Reshaping a minibinder for a bacterial cell division inhibitor

The target is a bacterial cell division inhibitor, or possibly one domain of it: MSGASHTFSFASILAAPPEKVWARVSTLSGVNAEMAPWFRMTGPQGVDHLEPGQLALGQRLFRSWLLLFGVLPLDYDDLTFVRFEPGKGFLERSRMISAKVWEHERTLEPHPEGTLLTDRIRFEPRLPLPGLRGLYSSVFRHRHAQLRRHFGGRLAS

The starting design is a 78-residue minibinder: MDAITLAKKLTPDGPEFYVRYPDGRERRITVEEMIRLAAENPDVLFILRSGDGNRVYSANPDNPELKREVLRAFLEAQ

Here is the predicted structure of the unmutated complex.
Amino acid sequence: MSGASHTFSFASILAAPPEKVWARVSTLSGVNAEMAPWFRMTGPQGVDHLEPGQLALGQRLFRSWLLLFGVLPLDYDDLTFVRFEPGKGFLERSRMISAKVWEHERTLEPHPEGTLLTDRIRFEPRLPLPGLRGLYSSVFRHRHAQLRRHFGGRLAS
Amino acid sequence: MDAITLAKKLTPDGPEFYVRYPDGRERRITVEEMIRLAAENPDVLFILRSGDGNRVYSANPDNPELKREVLRAFLEAQ
């Protein structure tokens, strides 16, 4: 009845300390720098910092639209953080058009060369769409390439 | 889209509160007005303003007890 659960992950070693990496990846502008030039996620006017208040964990903060080339809405993310640990990572569990469950964990760990940043995704599609995992994976492969371009570093896995 | 936002800005003279409307108009409000607007507008977002960017502090929950707790926490937020 319900669609299968799918997973994938990416990890990069970034040539910067965790605090510097966190300062970028915890902002909407930083997330959008990872997605440029293909995609842009929207937010409330003037909002950049994504850290929620303690009582907002588990609640939808806002609906972020995923725009192709900054103009064509393809999807949305009802952005919901289950865990948010400044400097260390977060766990998002959100609803999207394409997925009834979208779980995204990003962790930052100190590494001798800088920071080990790991993204782990689990999602349940709304429809059994072939190639959806491949599409999501390609987005995260691109995001990791952009992070490595910005901070320096190498792919870890 | 048609949602308003309720913002808090810490200043040397104490916190200031603002409402921003979908058309971009903004005005300063009292705490009492903020509470009323939160009760009247289920889609409102609570925003903390800083010099290096705004942060979404919380959504506006439907549960009245949780809404009261969120408002209290927002009034105390740094």
């Amino acid at each position: 009845m319900s669609g299968a659960s799918h997973t994938f992950s990416f990890a990069s070693i970034l040539a910067a300390p965790p605090e510097k990496v966190w300062a970028r990846v915890s902002t909407l502008s930083g997330v959008n720098a990872e997605m440029a030039p293909w995609f842009r996620m929207t937010g409330p006017q003037g909002v950049d910092h994504l850290e929620p208040g303690q009582l907002a964990l588990g609640q939808r903060l806002f609906r972020s639209w995923l725009l192709l080339f900054g103009v064509l809405p393809l999807d949305y993310d009802d952005l919901t953080f289950v865990r948010f640990e400044p400097g260390k990572g977060f766990l998002e569990r959100s609803r999207m058009i394409s997925a009834k469950v979208w779980e995204h964990e990003r962790t930052l760990e100190p590494h001798p060369e800088g920071t080990l940043l790991t993204d782990r995704i689990r999602f349940e599609p709304r429809l059994p769409l072939p190639g959806l995992r491949g599409l999501y994976s390609s987005v995260f492969r691109h995001r990791h390439a952009q992070l490595r371009r910005h901070f320096g570093g190498r792919l870890a896995s | 889209m048609d949602a308003i936002t309720l913002a808090k800005k810490l200043t040397p003279d104490g916190p200031e509160f603002y409402v921003r409307y979908p058309d971009g108009r903004e005005r300063r409000i009292t705490v009492e007005e903020m509470i009323r607007l939160a009760a009247e507008n289920p889609d409102v977002l609570f925003i903390l303003r800083s010099g290096d960017g705004n942060r979404v502090y919380s959504a506006n929950p439907d549960n009245p007890e949780l809404k009261r707790e969120v408002l209290r926490a927002f009034l105390e937020a740094q």

Every structure and effect on binding here is a computed best guess, and none has been measured.

Will G53S let the binder engage the target more strongly? No, the prediction is weaker binding. Gly53, in the binder's fifth strand, grazes the target's His49, and with serine there the binder has no reliable placement. The site may need glycine's small size or backbone freedom. The starting design remains the parent sequence, on which new swaps are made.

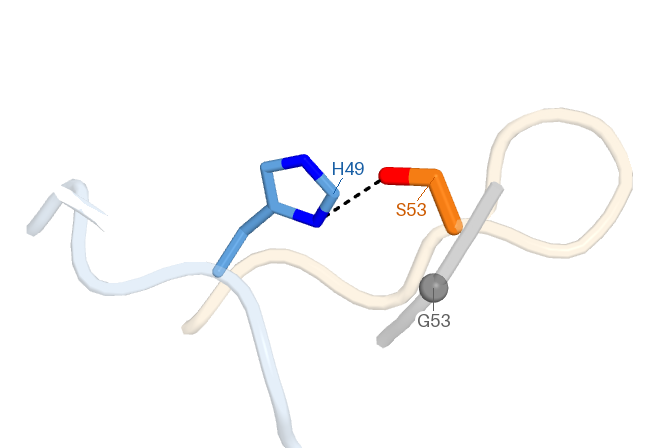
G53S beside the target's His49, with the old side chain in gray, the new one in orange and target residues in blue. Each close-up shows one of several predicted models, with close polar atoms joined by dashes; some don't hold up in repeat predictions, and the text doesn't count them.

Does E69F reduce binding to the target? Yes, predicted binding drops sharply. Glu69, on the binder's second helix, only brushes the target's Leu55. Phenylalanine might seem a natural partner for leucine, but the variant yields no dependable complex, and that faint original contact doesn't explain so large a loss.

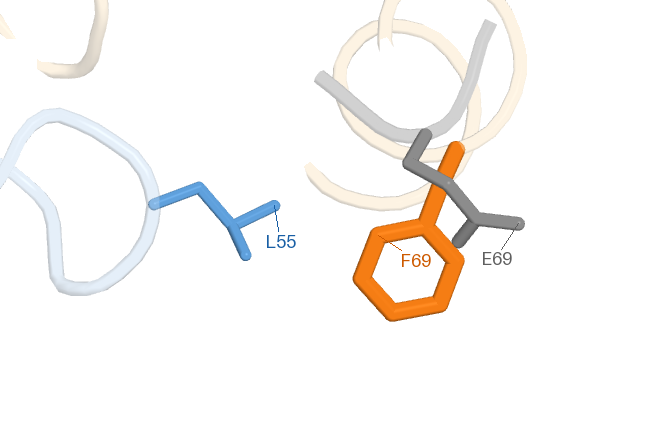
E69F with the target's Leu55.

For binding to the target, is P61L an upgrade or a downgrade? A predicted downgrade. Pro61 sits in a binder loop, lightly touching the target's Gln59, and with leucine the docking becomes uncertain. Proline restricts the backbone, so it may help hold this loop in shape.

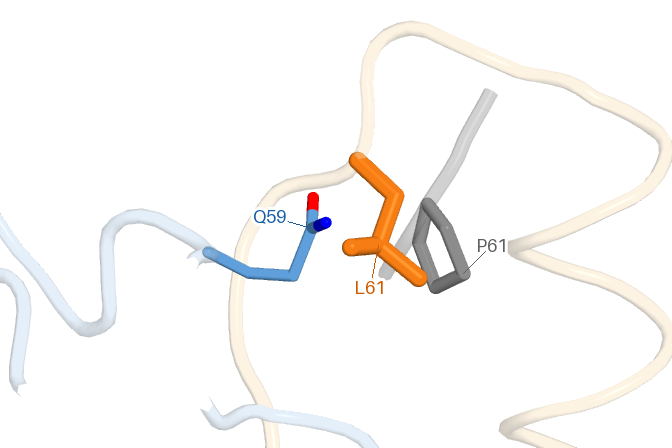
P61L with the target's Gln59.

If R20P were the only difference from the parent sequence, would binding remain the same? No, it is expected to fall steeply. Arg20, in the binder's second strand, just reaches the target's Gln45, while the variant has no convincing fit. Proline lacks the backbone NH used in strand pairing, so the damage may be to the binder's own fold.

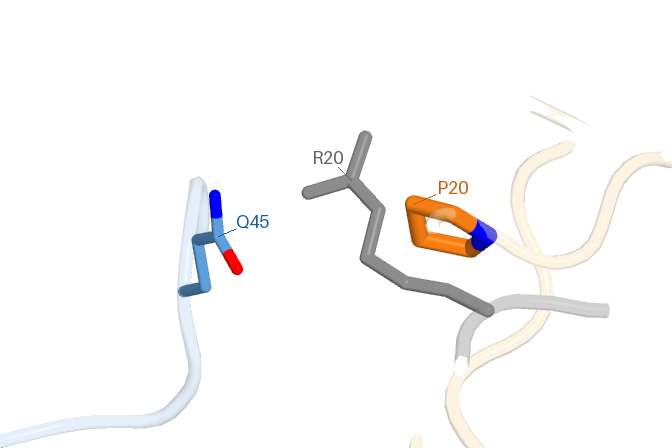
R20P laid onto the parent's pose, with the target's Gln45.

Will S58Y give the binder a stronger hold? No, the modelled hold is weaker. Ser58, in the binder's fifth strand, makes glancing contact with the target's Ala56, Gln59 and Leu61. Tyrosine leaves the binding mode unresolved, perhaps because its ring needs more room than the site offers.

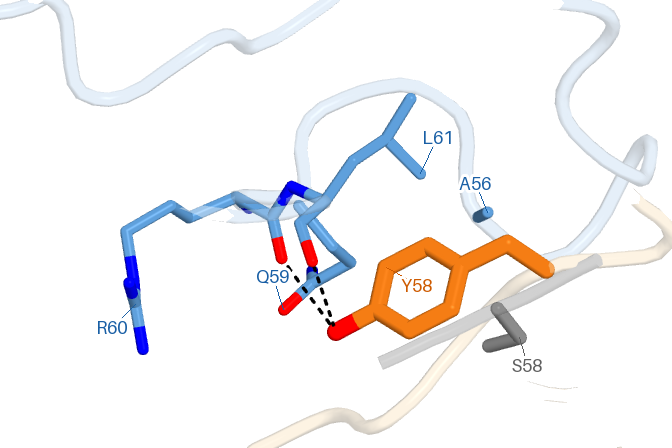
S58Y with the target's Ala56, Gln59, Arg60 and Leu61.

Does V70L reduce binding? Yes, it is predicted to. Val70, on the binder's second helix, rests against the target's Leu55. Leucine is hydrophobic too, yet the variant cannot be placed with confidence, suggesting that shape matters here as well.

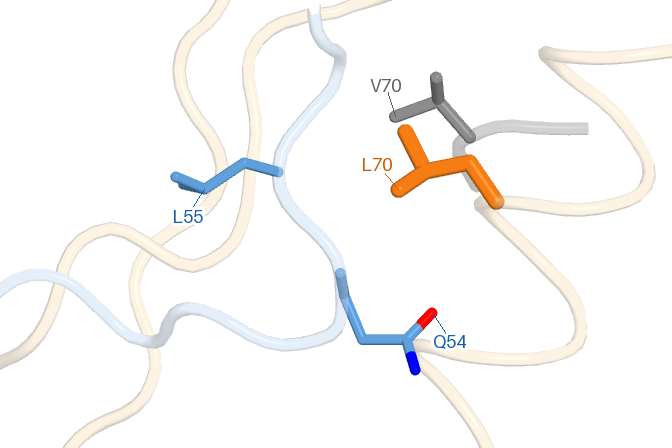
V70L with the target's Gln54 and Leu55.

Is I47E an upgrade or a downgrade for binding? A large downgrade, as computed. Ile47, in the binder's fourth strand, lightly contacts the target's Val47, and glutamate leaves no trustworthy interface. A charge is probably costly in these nonpolar surroundings.

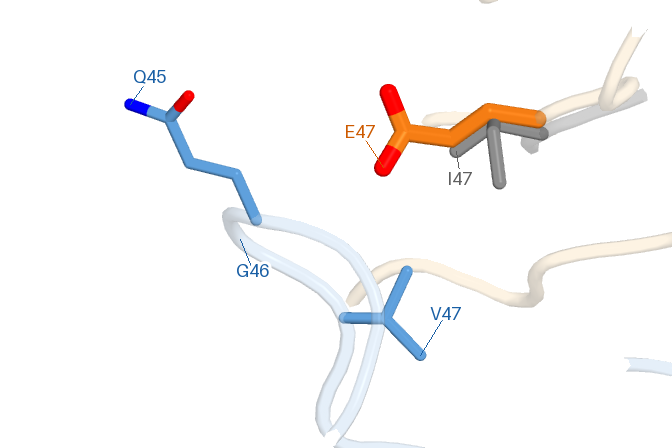
I47E laid onto the parent's pose, with the target's Gln45, Gly46 and Val47.

If V70Y were the only change, would binding remain the same? No, predicted binding decreases greatly. Where the binder's Val70 nestles against the target's Leu55, tyrosine gives no settled arrangement. It is bulkier than leucine and fares worse, which fits the idea of limited space.

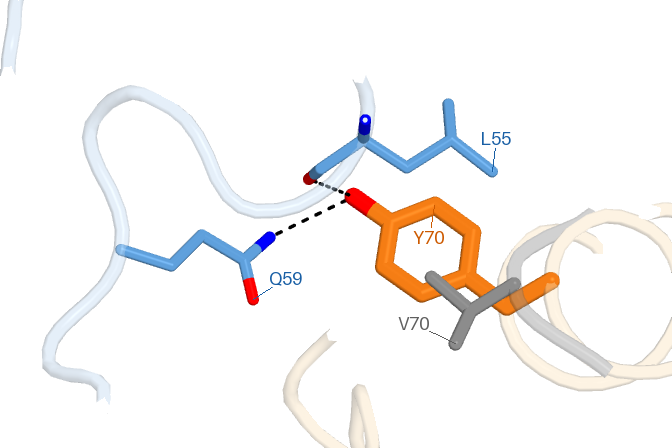
V70Y with the target's Leu55 and Gln59.

Will S50R let the binder engage the target more strongly? Yes, according to the prediction. Ser50, in the binder's fourth strand, has no lasting target contact, whereas arginine just reaches the target's Glu51. Elsewhere, binder Ile47 settles against target Val47, and binder Asn54 stops packing against target Gly46. Attraction between opposite charges may help, though the new contact is faint. S50R joins the parent sequence.

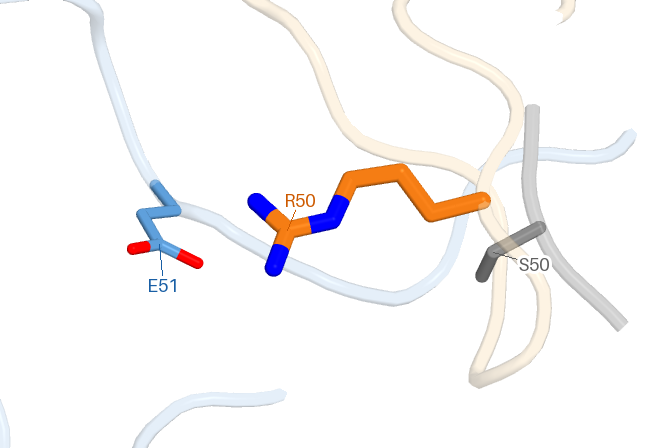
S50R with the target's Glu51.

Does M1V reduce binding to the target? No, modelled binding holds about level. In this round neither methionine nor valine at the binder's N-terminus makes consistent contact with the target, so there seems little to gain or lose. The parent sequence keeps Met1.

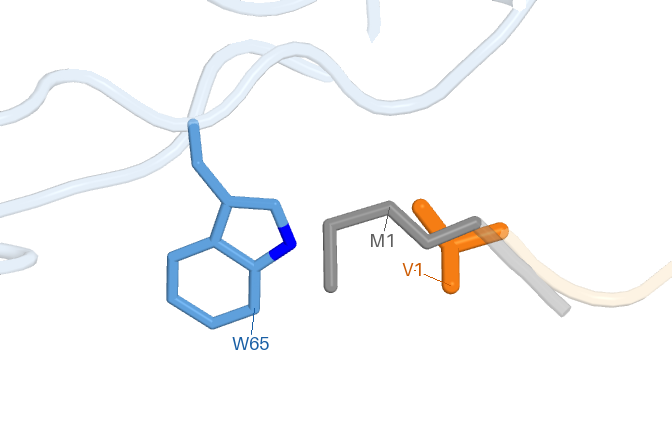
M1V with the target's Trp65.

Is the S58V variant an upgrade or a downgrade? A severe downgrade in predicted binding. The binder's Ser58 skims the target's Ala56 and Leu61, and with valine no credible complex emerges. Valine is much smaller than tyrosine, so size alone is an unlikely explanation. Its branching or the loss of serine's hydroxyl may matter.

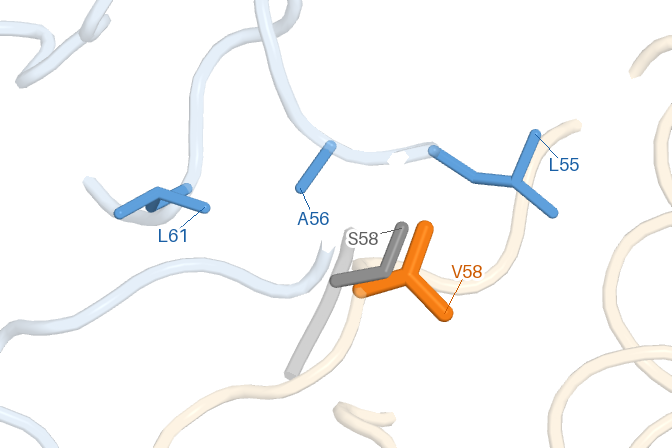
S58V with the target's Leu55, Ala56 and Leu61.

If I47V were the only difference from the parent sequence, would binding remain the same? Yes, it is expected to stay about the same. Both side chains lean on the target's Val47, and the variant adds a hydrogen bond from binder Arg55 to target His49 without clear benefit. Staying nonpolar seems more important here than exact length. The parent keeps Ile47.

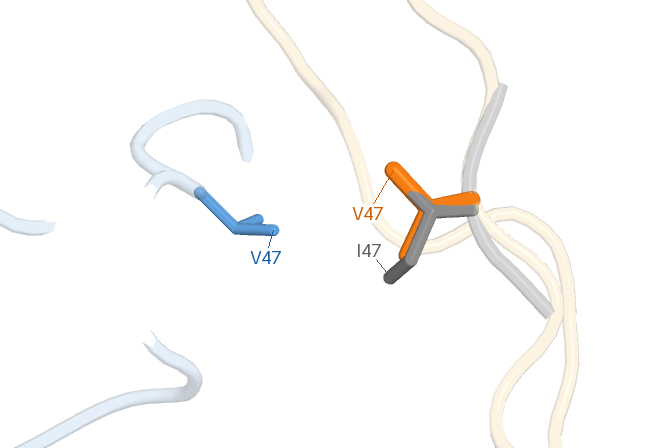
The binder's I47V swap with the target's Val47.

Will R55Y strengthen the binder's grip? Yes, the computed grip is stronger. Arg55, in the binder's fifth strand, lies against the target's His49 and forms a salt bridge with its Glu51. Tyrosine gives up that bridge and packs against both residues. Next door, binder Val56 gains a backbone hydrogen bond with target His49 and contact with target Leu50, while binder Asn54 loses its packing on target Val47. The flat ring may let the two backbones sit closer. R55Y is carried forward alongside S50R.

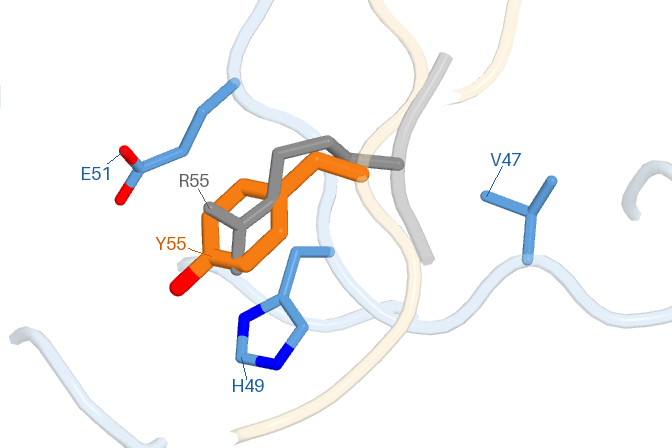
R55Y with the target's Val47, His49 and Glu51.

Does V70N reduce binding? Yes, the predicted loss is large. The binder's Val70 offers the target's Leu55 a nonpolar surface, and with asparagine the binder's position becomes unclear. The two side chains are similar in size, so polarity or asparagine's poor fit to helices may be responsible.

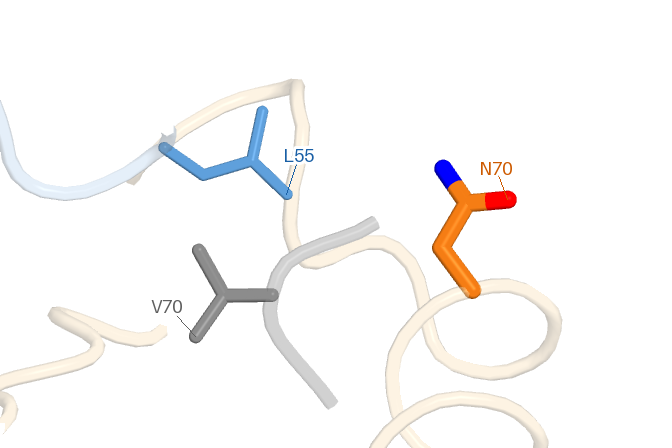
V70N laid onto the parent's pose, with the target's Leu55.

For binding, is S58W an upgrade or a downgrade? A major predicted downgrade. The binder's Ser58 still grazes the target's Ala56 and Leu61, and tryptophan produces no reliable docking. With tyrosine and valine also losing, this position appears to need something small and polar.

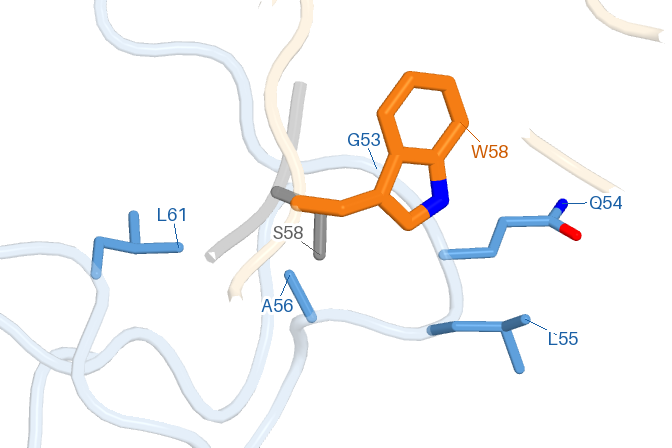
S58W with the target's Gly53, Gln54, Leu55, Ala56 and Leu61.

If V56L were the only change, would binding remain the same? No, it is predicted to increase. Val56, in the binder's fifth strand, touches the target's Val47, Leu50 and Leu61 and pairs with the backbone of its His49. Leucine trades target Val47 for Phe62, keeps the rest, and adds a backbone hydrogen bond with target Glu51. Nearby, binder Arg50 forms a salt bridge with that glutamate, binder Tyr55 hydrogen-bonds to target His49, and binder Asn54 returns to target Val47. The longer side chain plausibly fills the hydrophobic patch better and seats the whole strand. V56L enters the parent sequence.

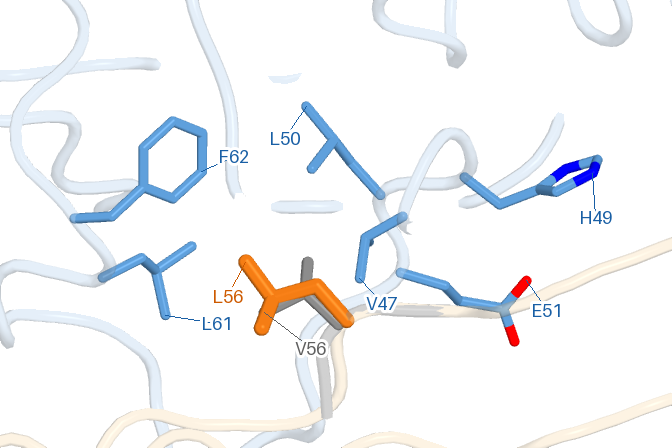
V56L with the target's Val47, His49, Leu50, Glu51, Leu61 and Phe62.

Will I4T let the binder engage more strongly? No, it is expected to engage far less strongly. Ile4, in a loop near the binder's N-terminus, has no persistent target contact, yet threonine leaves the complex ill defined. The contacts don't explain this, although isoleucine may support the binder's own core.

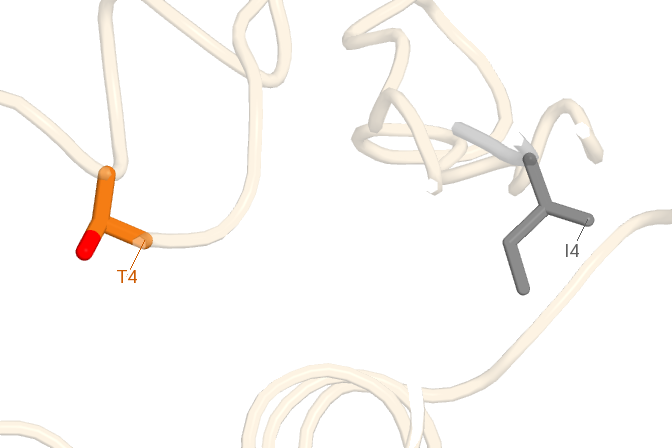
I4T laid onto the parent's pose, with no target residue close enough to draw.

Does V70N reduce binding when tried on the current parent sequence? Yes, modelled binding again falls sharply. The binder's Val70 now only brushes the target's Leu55, but asparagine still prevents a convincing placement. This hints that valine also helps position its own helix.

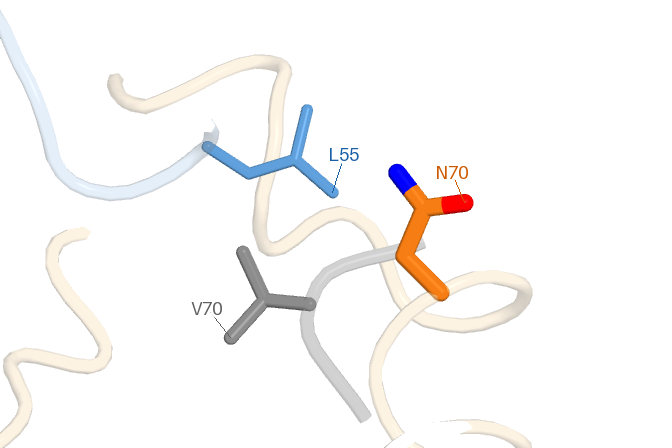
V70N laid onto the updated parent's pose, with the target's Leu55.

Is L45V an upgrade or a downgrade for binding? A computed downgrade. Leu45, in the binder's fourth strand, rests on the target's Pro44, and so does valine. The variant gains a salt bridge from binder Asp43 to target Arg60 but loses the one from binder Arg50 to target Glu51. The binder's Asn54 and Leu56 also lose their packing against the target's Val47 and Leu50, respectively. The shorter side chain may shift how the binder sits, and the parent keeps Leu45.

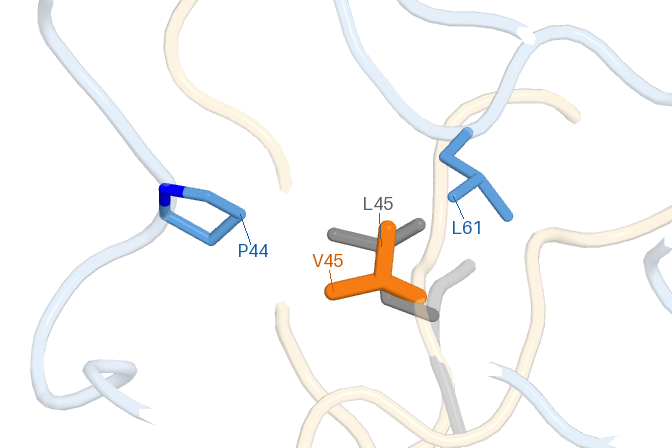
L45V with the target's Pro44 and Leu61.

The best design combines S50R, R55Y and V56L, has a confidently modelled interface, and is predicted to bind far better than the start: MDAITLAKKLTPDGPEFYVRYPDGRERRITVEEMIRLAAENPDVLFILRRGDGNYLYSANPDNPELKREVLRAFLEAQ

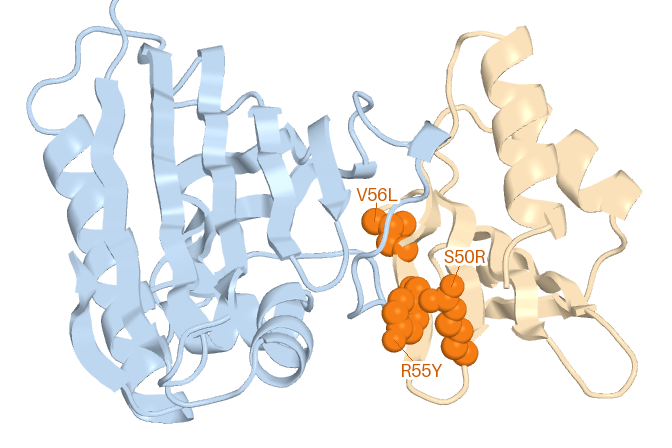
The whole final complex, with the target in pale blue, the binder in pale orange and the side chains changed by S50R, R55Y and V56L as orange spheres.

For this target, the predictions favor a binder strand that pairs with the loop running from the target's Gly46 to Gly53. The binder's Asn54, Leu56 and Tyr57 supply the backbone pairing. Side chains reinforce it, with leucine at binder position 56 reaching the target's Leu50, Leu61 and Phe62, tyrosine at binder position 55 covering the target's His49 and Glu51, and arginine at binder position 50 meeting that glutamate's charge.

Around this strand, the predictions favor nonpolar support: binder Leu45 on target Pro44, isoleucine or valine at binder position 47 on target Val47, and binder Leu66 on target Leu55, with a compact valine at binder position 70. They also favor keeping the binder's Gly53, Ser58, Pro61, Glu69 and Ile4, however little some of them touch the target. The binder swaps they argue against are larger side chains at 53 and 58, a shorter one at 45, a negative charge at 47, bulk or polarity at 70, and proline in the strand at 20.